Researcher: The target is a bacterial enzyme of the acetyltransferase-like isoleucine patch superfamily.

Target sequence: MRTPLPVDDLPVGCGISAAEFAALTCYCNASDNGPDDERRARLLGFGNGVKVAPGAIIRIGDNEIGENSFIGLYAYLNGDVRIGRNVLIGPHCSLLAGNHRFDPATQAFTRRDLARPITVGDGTWLGSGCTVTNGVAVGRCNLICANAVITRDTPDYAIMAGTPARQIGRIDPETGDYIWFDRKTEESR

Starting binder: GDYFFEDDDLVLVKITNKKTGEERKEIMTPIQYDKLLDFLVKNGSPDVDNLKISMKPYDEDEDDS

The predicted pose of the binder on its target:
């Protein structure tokens, strides 16, 4: 059971009575988007237990998304994007398997570059607002920190952060511990 | 593997009824495809639960006119 929102802490002058706010919180606590998220995944033929949150744009052809993966709010998946099992795609992530190329004839980015697949390995978590660019293979069991921009392949069990992202640590597969690299290693890349 | 869907592209959308095996194919824009998916999800009809929808690039070599 969800914890109800506190009614007694309403700001004075918000334009909503205590009774109206209680009704709204009762509705919010009872609401369940789960069936729609599951229906979205089933319509696209995705694996068992997959959920696709509202606002997500899924333009991935006939590709499947592996079992128990979650596509977050307003995610944008476009092109040959291949997502494994137990993957968490945070809200506002963009996985863009395409590119434009500068065309000297027009002096603009009017040429399409060669599109290449994006893959996301099993067990990976992309934090909120991450971007994965054309042709990148994200490894298994990665932690991709929020707002990271992944422009190159990542190894399994990596912790990645930044724009462009760099490996800042790893996950120990036996213990689950996060092992952080020191700043000197980061700078030498 | 060599595809990306620009908003002004055309896509071939296939709608399959998993219960009957019947198929319907439509050519549309990616935006129309997004709207179709949203519409189907929000339609609570049991018949919609039998559908699978997929998309692929529209092959201009086959239907170029």
């Amino acid at each position: 059971m969800r914890t109800p929102l506190p009614v007694d802490d309403l700001p004075v002058g918000c334009g909503i009575s205590a009774a109206e706010f209680a009704a709204l919180t009762c509705y919010c606590n009872a609401s369940d988007n789960g069936p729609d998220d599951e229906r979205r995944a089933r319509l696209l033929g995705f694996g068992n237990g997959v959920k696709v949150a509202p606002g997500a744009i899924i333009r991935i052809g006939d590709n499947e998304i592996g079992e128990n993966s979650f596509i977050g709010l307003y995610a944008y998946l476009n092109g040959d994007v291949r997502i494994g099992r137990n993957v968490l795609i945070g809200p506002h992530c963009s996985l863009l398997a395409g590119n434009h190329r500068f065309d000297p004839a027009t002096q603009a980015f009017t040429r399409r570059d060669l599109a290449r697949p994006i893959t996301v390995g099993d067990g990976t978590w992309l934090g909120s607002g991450c971007t994965v660019t054309n042709g990148v293979a994200v490894g298994r069991c990665n932690l991709i920190c929020a707002n990271a921009v992944i422009t190159r392949d990542t190894p399994d069990y990596a912790i990645m952060a930044g724009t462009p992202a760099r490996q800042i640590g790893r996950i120990d597969p036996e213990t689950g511990d996060y092992i952080w690299f020191d700043r000197k290693t980061e700078e030498s890349r | 593997g060599d595809y990306f869907f620009e908003d002004d592209d055309l896509v071939l959308v296939k709608i399959t009824n998993k219960k009957t095996g019947e198929e319907r194919k439509e050519i549309m824009t990616p935006i129309q495809y997004d709207k179709l998916l949203d519409f189907l999800v929000k339609n609570g009809s049991p018949d919609v639960d039998n559908l699978k929808i997929s998309m692929k690039p529209y092959d201009e070599d086959e239907d170029d006119s």

Every structure here is computed, and every effect comes from comparing predicted interfaces rather than from measurement.

The first mutant is p.Pro30Lys/p.Leu51Phe. Binder Pro30 rests against target Arg59, and Leu51 grazes target Arg42 and Leu43. Is the target predicted to be bound more firmly?

Modeller: No, far less firmly, so the starting design remains the incumbent. No reliable pose emerges. Lysine beside Arg59 may be repelled, but either replacement could be responsible.

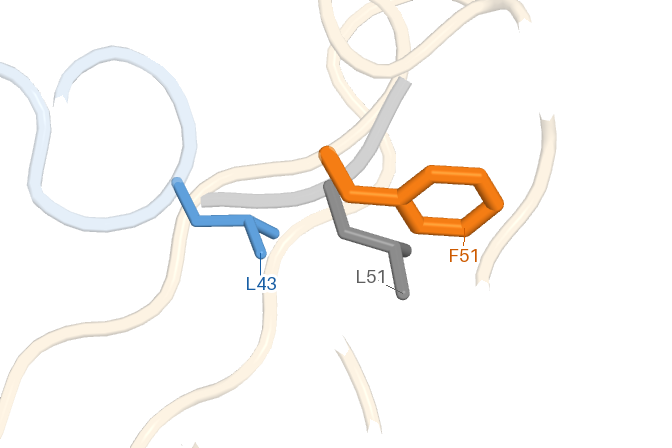
Binder p.Leu51Phe near target Leu43, overlaid on the earlier pose, with the old side chain gray, the new one orange and target residues blue. Each close-up shows one of several predicted models, with close polar atoms joined by dashes; the text counts only contacts that most of the models share.

Researcher: Neither binder Lys18 nor Asp38 holds a steady target contact. How does p.Lys18Arg/p.Asp38Glu stack up on predicted binding?

Modeller: Ahead, and it becomes the incumbent. Arg18 hydrogen-bonds to the backbone of target Arg42, and Glu38 forms a salt bridge with target Arg40. Longer reach probably helps, though the credit can't be divided.

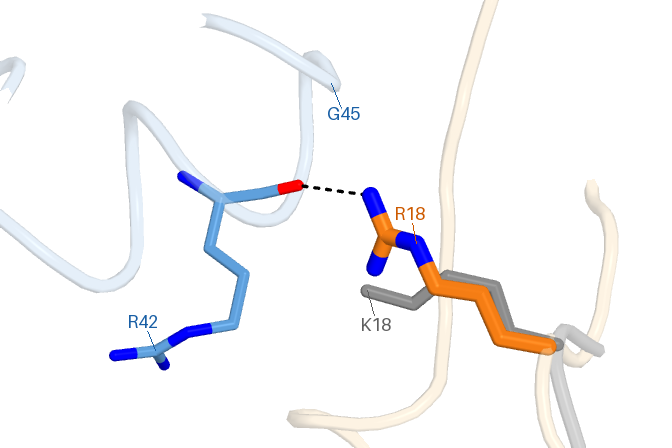
Binder p.Lys18Arg with target Arg42 and Gly45.

Researcher: Binder Phe4 lies against target Asn78, Leu96, Ala97 and Gly98, and Met55 against target Arg59 and Gly61. How does p.Phe4Gly/p.Met55Val compare in predicted affinity?

Modeller: It falls far short. The pose shifts, Gly4 makes a backbone hydrogen bond with target Arg59, and Val55 only brushes Gly61. Both replacements remove nonpolar surface that probably helps seat the binder.

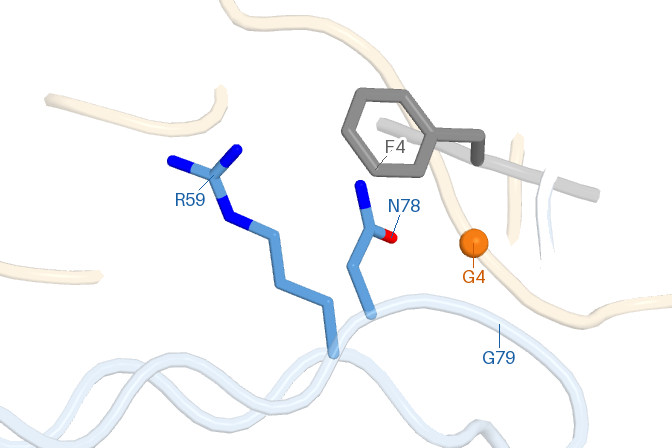
Binder p.Phe4Gly with target Arg59, Asn78 and Gly79, the old binder overlaid on the new pose.

Researcher: Binder Asp2 touches target Ala115 and hydrogen-bonds to its backbone, while Tyr33 skims target Leu44 and Ile58. Tell me plainly whether p.Asp2Asn/p.Tyr33Trp helps or harms modelled binding.

Modeller: It helps, and both replacements carry forward. Asn2 trades its hydrogen bond for packing against target Leu114 and Ala115. Trp33 lies on Leu44 and hydrogen-bonds to the Ile58 backbone. The larger ring plausibly fills that space better, although its effect isn't isolated.

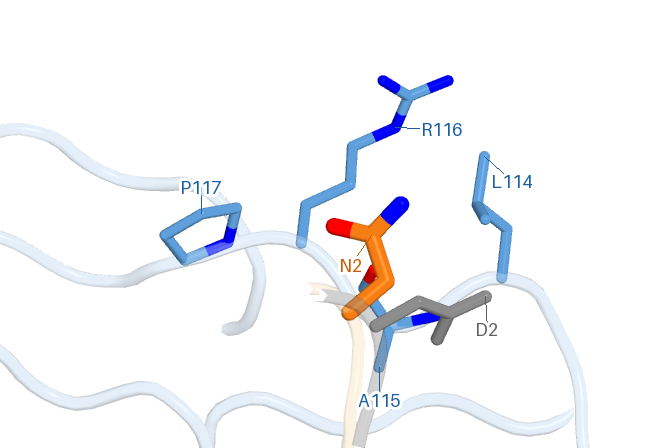
Binder p.Asp2Asn with target Leu114, Ala115, Arg116 and Pro117.

Researcher: Binder Tyr3 covers target Ile60, Gly61, Gly79 and Asp80, hydrogen-bonding to Ile60, Asn63 and Asp80. Ile31 grazes target Arg59. Does p.Tyr3Glu/p.Ile31Thr damage the predicted interface?

Modeller: No, binding likely holds, and the incumbent stays. Glu3 merely brushes target Gly79, and Thr31 remains peripheral. Binder Asn2 picks up target Asn63 and Asp80, which may offset the lost ring.

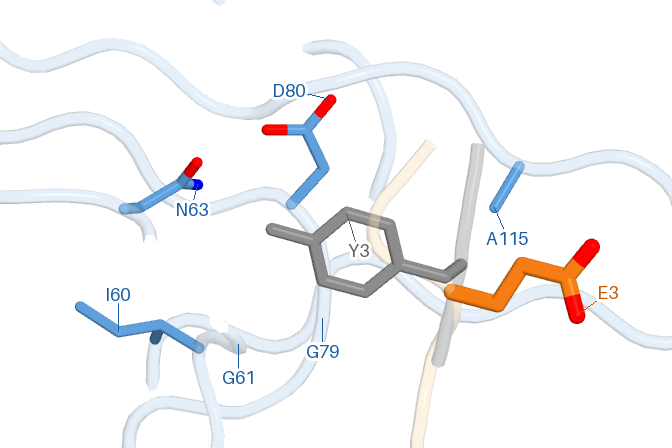
Binder p.Tyr3Glu with target Ile60, Gly61, Asn63, Gly79 and Asp80.

Researcher: Binder Val48 lightly touches target Leu43. Met55 packs against target Arg59 and Gly61 and shares a backbone hydrogen bond with Asp62. Is p.Val48Ile/p.Met55Val expected to grip more firmly?

Modeller: No, much less firmly. Ile48 settles against Leu43, but Val55 loses the packing and the hydrogen bond. Both mutants containing Val55 fare badly, suggesting that a short, branched side chain lacks methionine's reach.

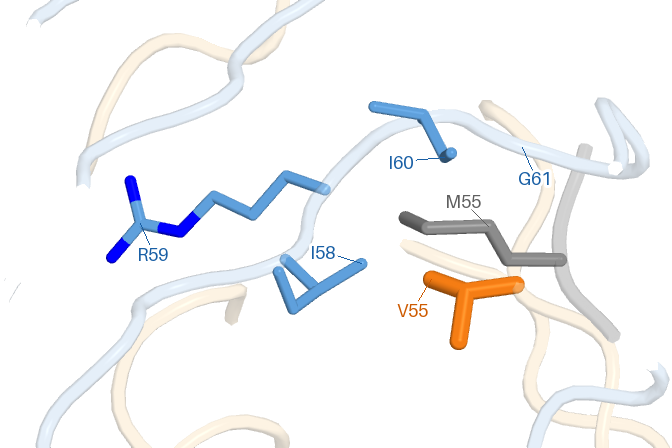
Binder p.Met55Val with target Ile58, Arg59, Ile60 and Gly61.

Researcher: Binder Arg18 bonds to the target's Arg42 backbone, and Pro30 sits against target Arg59. Where does p.Arg18Lys/p.Pro30Gly stand on predicted binding?

Modeller: Roughly level, so neither is kept. Lys18 and Gly30 only graze those partners, while binder Phe5 gains a backbone hydrogen bond to Arg59. Neither old contact seems essential, which hints that Glu38 supplied the earlier gain.

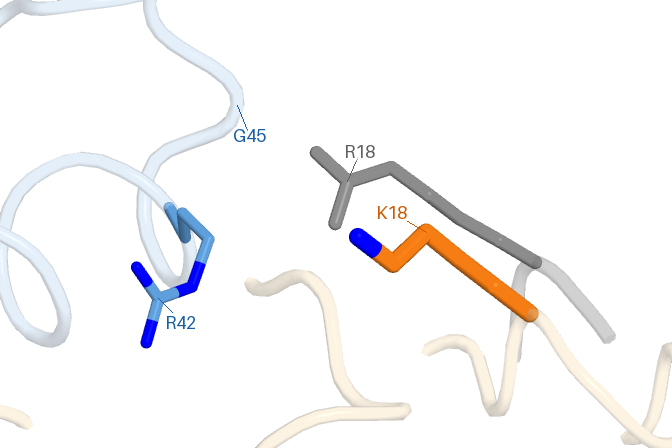
Binder p.Arg18Lys with target Arg42 and Gly45.

Researcher: Binder Phe4 covers the target patch around Leu96, with Pro30 still against target Arg59. How does the predicted affinity of p.Phe4Leu/p.Pro30Asp compare?

Modeller: It falls well below the incumbent's, with no dependable pose to inspect. Leucine may be a poor substitute for a flat ring, or aspartate may not fit at position 30, despite its opposite charge to Arg59.

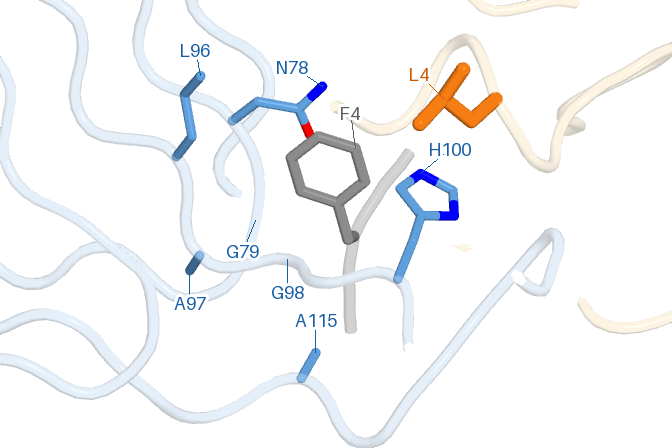
Binder p.Phe4Leu overlaid on the earlier pose, with target Asn78, Leu96, Ala97 and Gly98.

Researcher: Binder Arg18 has its hydrogen bond to target Arg42, and Glu38 its salt bridge with target Arg40. Does p.Arg18Met/p.Glu38Lys help or harm in the prediction?

Modeller: It harms. Neither new residue finds a steady partner. Since losing the Arg18 bond was tolerated before, the likelier cause is swapping a salt bridge for a positive charge near Arg40.

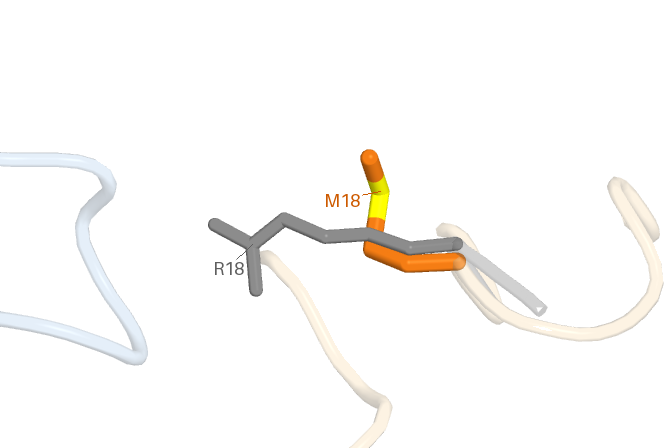
Binder p.Arg18Met, the old binder overlaid on the new pose, with no target residue close enough to draw.

Researcher: Binder Phe5 packs against target Arg59 and Gly61, its backbone bonding to Asn78. Glu6 hydrogen-bonds to target His100. Does p.Phe5Leu/p.Glu6Val damage the modelled interface?

Modeller: Yes, binding likely suffers badly. The pose moves, Leu5 keeps only the backbone bond, and Val6 just reaches target Arg112. Aromatic rings pack well against arginine, so that loss may matter, as may the lost His100 bond.

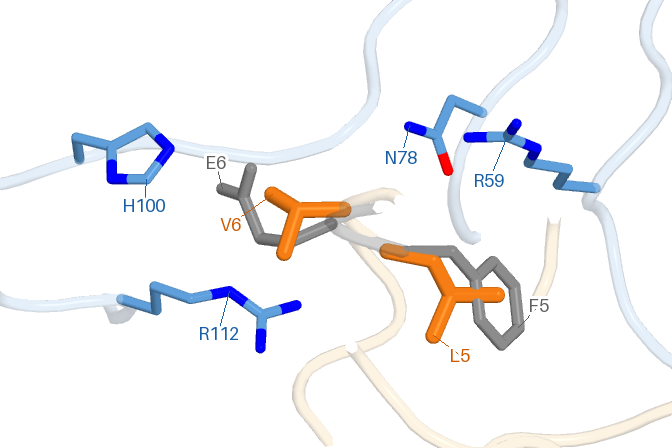
Binder p.Phe5Leu/p.Glu6Val with target Arg59, Asn78, His100 and Arg112, the old binder overlaid on the new pose.

Researcher: Binder Ile31 skims target Arg59. Ile53 touches target Leu44 and pairs its backbone with Leu43. Is p.Ile31Met/p.Ile53Val predicted to hold more firmly?

Modeller: No, about as firmly, and the incumbent stands. Met31 stays at the margin. Val53 keeps the backbone bond and packs against Leu43 instead, probably because valine suits a strand much as isoleucine does.

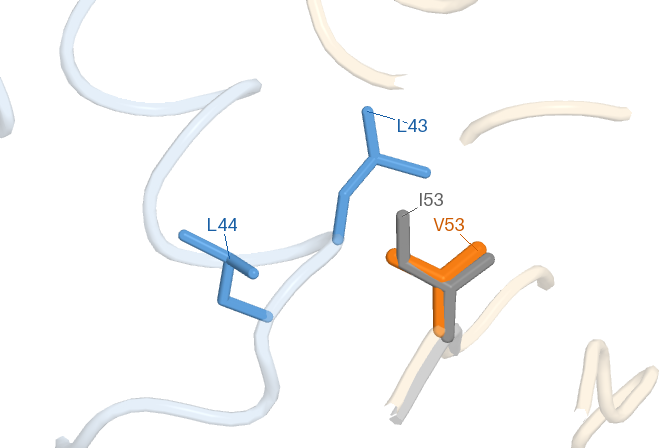
Binder p.Ile53Val with target Leu43 and Leu44.

Researcher: Binder Pro30 touches target Arg59, and Glu38 pairs with target Arg40. How does p.Pro30His/p.Glu38Ala stack up in predicted binding?

Modeller: Far behind, and without a trustworthy pose. Alanine can't make the salt bridge, and histidine may crowd Arg59. Lysine, aspartate and histidine at position 30 all accompany large losses, though never as lone replacements.

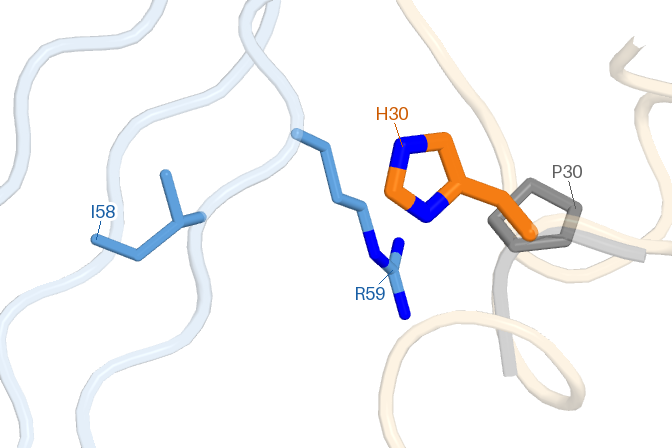
Binder p.Pro30His overlaid on the earlier pose, with target Ile58 and Arg59.

Researcher: Binder Tyr3 sits among target Ile60, Gly61, Asn63, Gly79 and Asp80. Asp8 forms a salt bridge with target Arg111, and Asp34 forms one with Arg59 while touching Ile57. How does p.Tyr3Glu/p.Asp8Trp/p.Asp34Tyr compare in expected affinity?

Modeller: It falls far short, and its placement is uncertain. Glu3 was tolerated earlier, so suspicion rests on replacing the arginine-binding aspartates with bulky, uncharged rings.

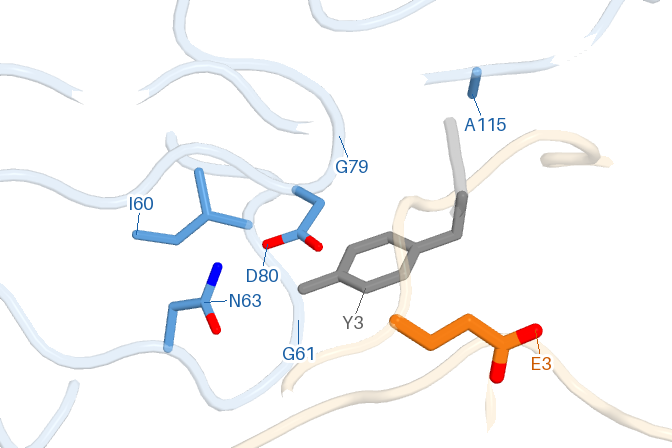
Binder p.Tyr3Glu overlaid on the earlier pose, with target Ile60, Gly61, Asn63, Gly79 and Asp80.

Researcher: Binder Phe4 lies on the target's Leu96 patch, Pro30 on target Arg59, and Glu38 pairs with target Arg40. Does p.Phe4Tyr/p.Pro30Ala/p.Glu38Tyr help or harm predicted binding?

Modeller: It helps, making this the incumbent. Tyr4 and Ala30 preserve the old packing. Tyr38 lies against target Arg40 and Gly55 and hydrogen-bonds to the backbone at Gly55 and Ala56. That may more than repay the lost salt bridge, but the three replacements aren't separated.

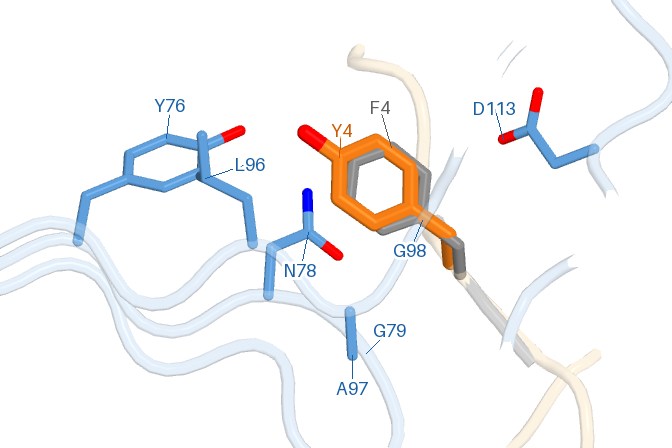
Binder p.Phe4Tyr with target Tyr76, Asn78, Leu96, Ala97 and Gly98.

Researcher: Binder Phe5 rests on target Arg59, with backbone bonds to Arg59 and Asn78. Leu51 grazes target Arg42 and Leu43. Does p.Phe5Met/p.Leu51Asn damage the predicted interface?

Modeller: Yes, binding likely suffers greatly. Both new residues keep the old contacts, so those don't explain it. Binder Tyr3 does lose its hold on target Ile60, and Leu51 might support the binder's own fold.

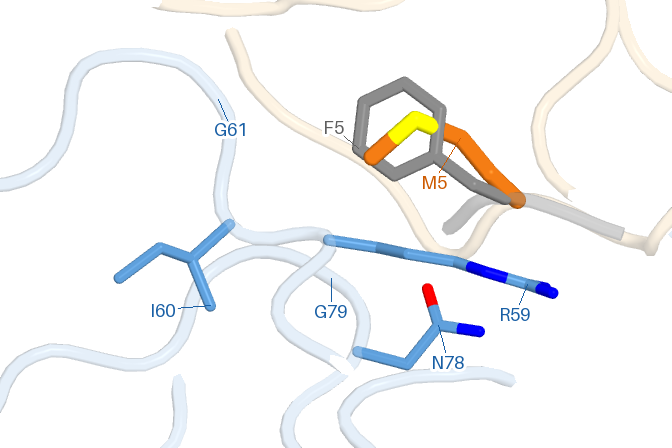
Binder p.Phe5Met with target Arg59, Ile60, Gly61, Asn78 and Gly79.

Researcher: Which design comes out best overall?

Modeller: The one carrying p.Asp2Asn/p.Phe4Tyr/p.Lys18Arg/p.Pro30Ala/p.Tyr33Trp/p.Asp38Tyr relative to the start. Its predicted binding is far better, and its interface is modelled with confidence.

Final binder: GNYYFEDDDLVLVKITNRKTGEERKEIMTAIQWDKLLYFLVKNGSPDVDNLKISMKPYDEDEDDS

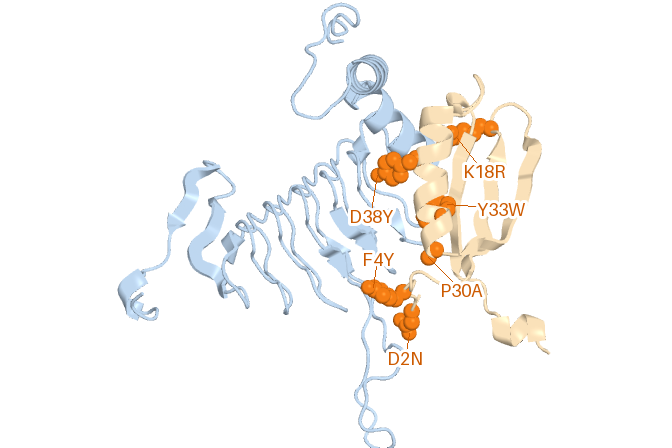
The final complex, target pale blue and binder pale orange, with side chains that differ from the start as orange spheres.

Researcher: What does this target want from a binder?

Modeller: The predictions favor aromatic rings in the binder's opening loop: tyrosine or phenylalanine at position 4 over target Leu96, and Phe5 against target Arg59. They favor acidic residues facing the target's arginines, notably binder Asp7 and Asp34 at Arg59, and Asp49 at Arg39.

On the binder's first helix, they favor a small residue or proline at 30, tryptophan at 33 against target Leu44, and tyrosine or glutamate at 38 beside target Arg40. On its third strand, they favor Leu51, isoleucine or valine at 53 beside target Leu43, and Met55 reaching target Arg59 and Gly61. Binder positions 3, 18 and 31 look more forgiving.

They disfavor nonaromatic residues at 4 or 5, bulk or charge at 30, lysine at 38, valine at 55, and rings in place of Asp8 and Asp34. Every mutant combines replacements, so each of these preferences is an inference.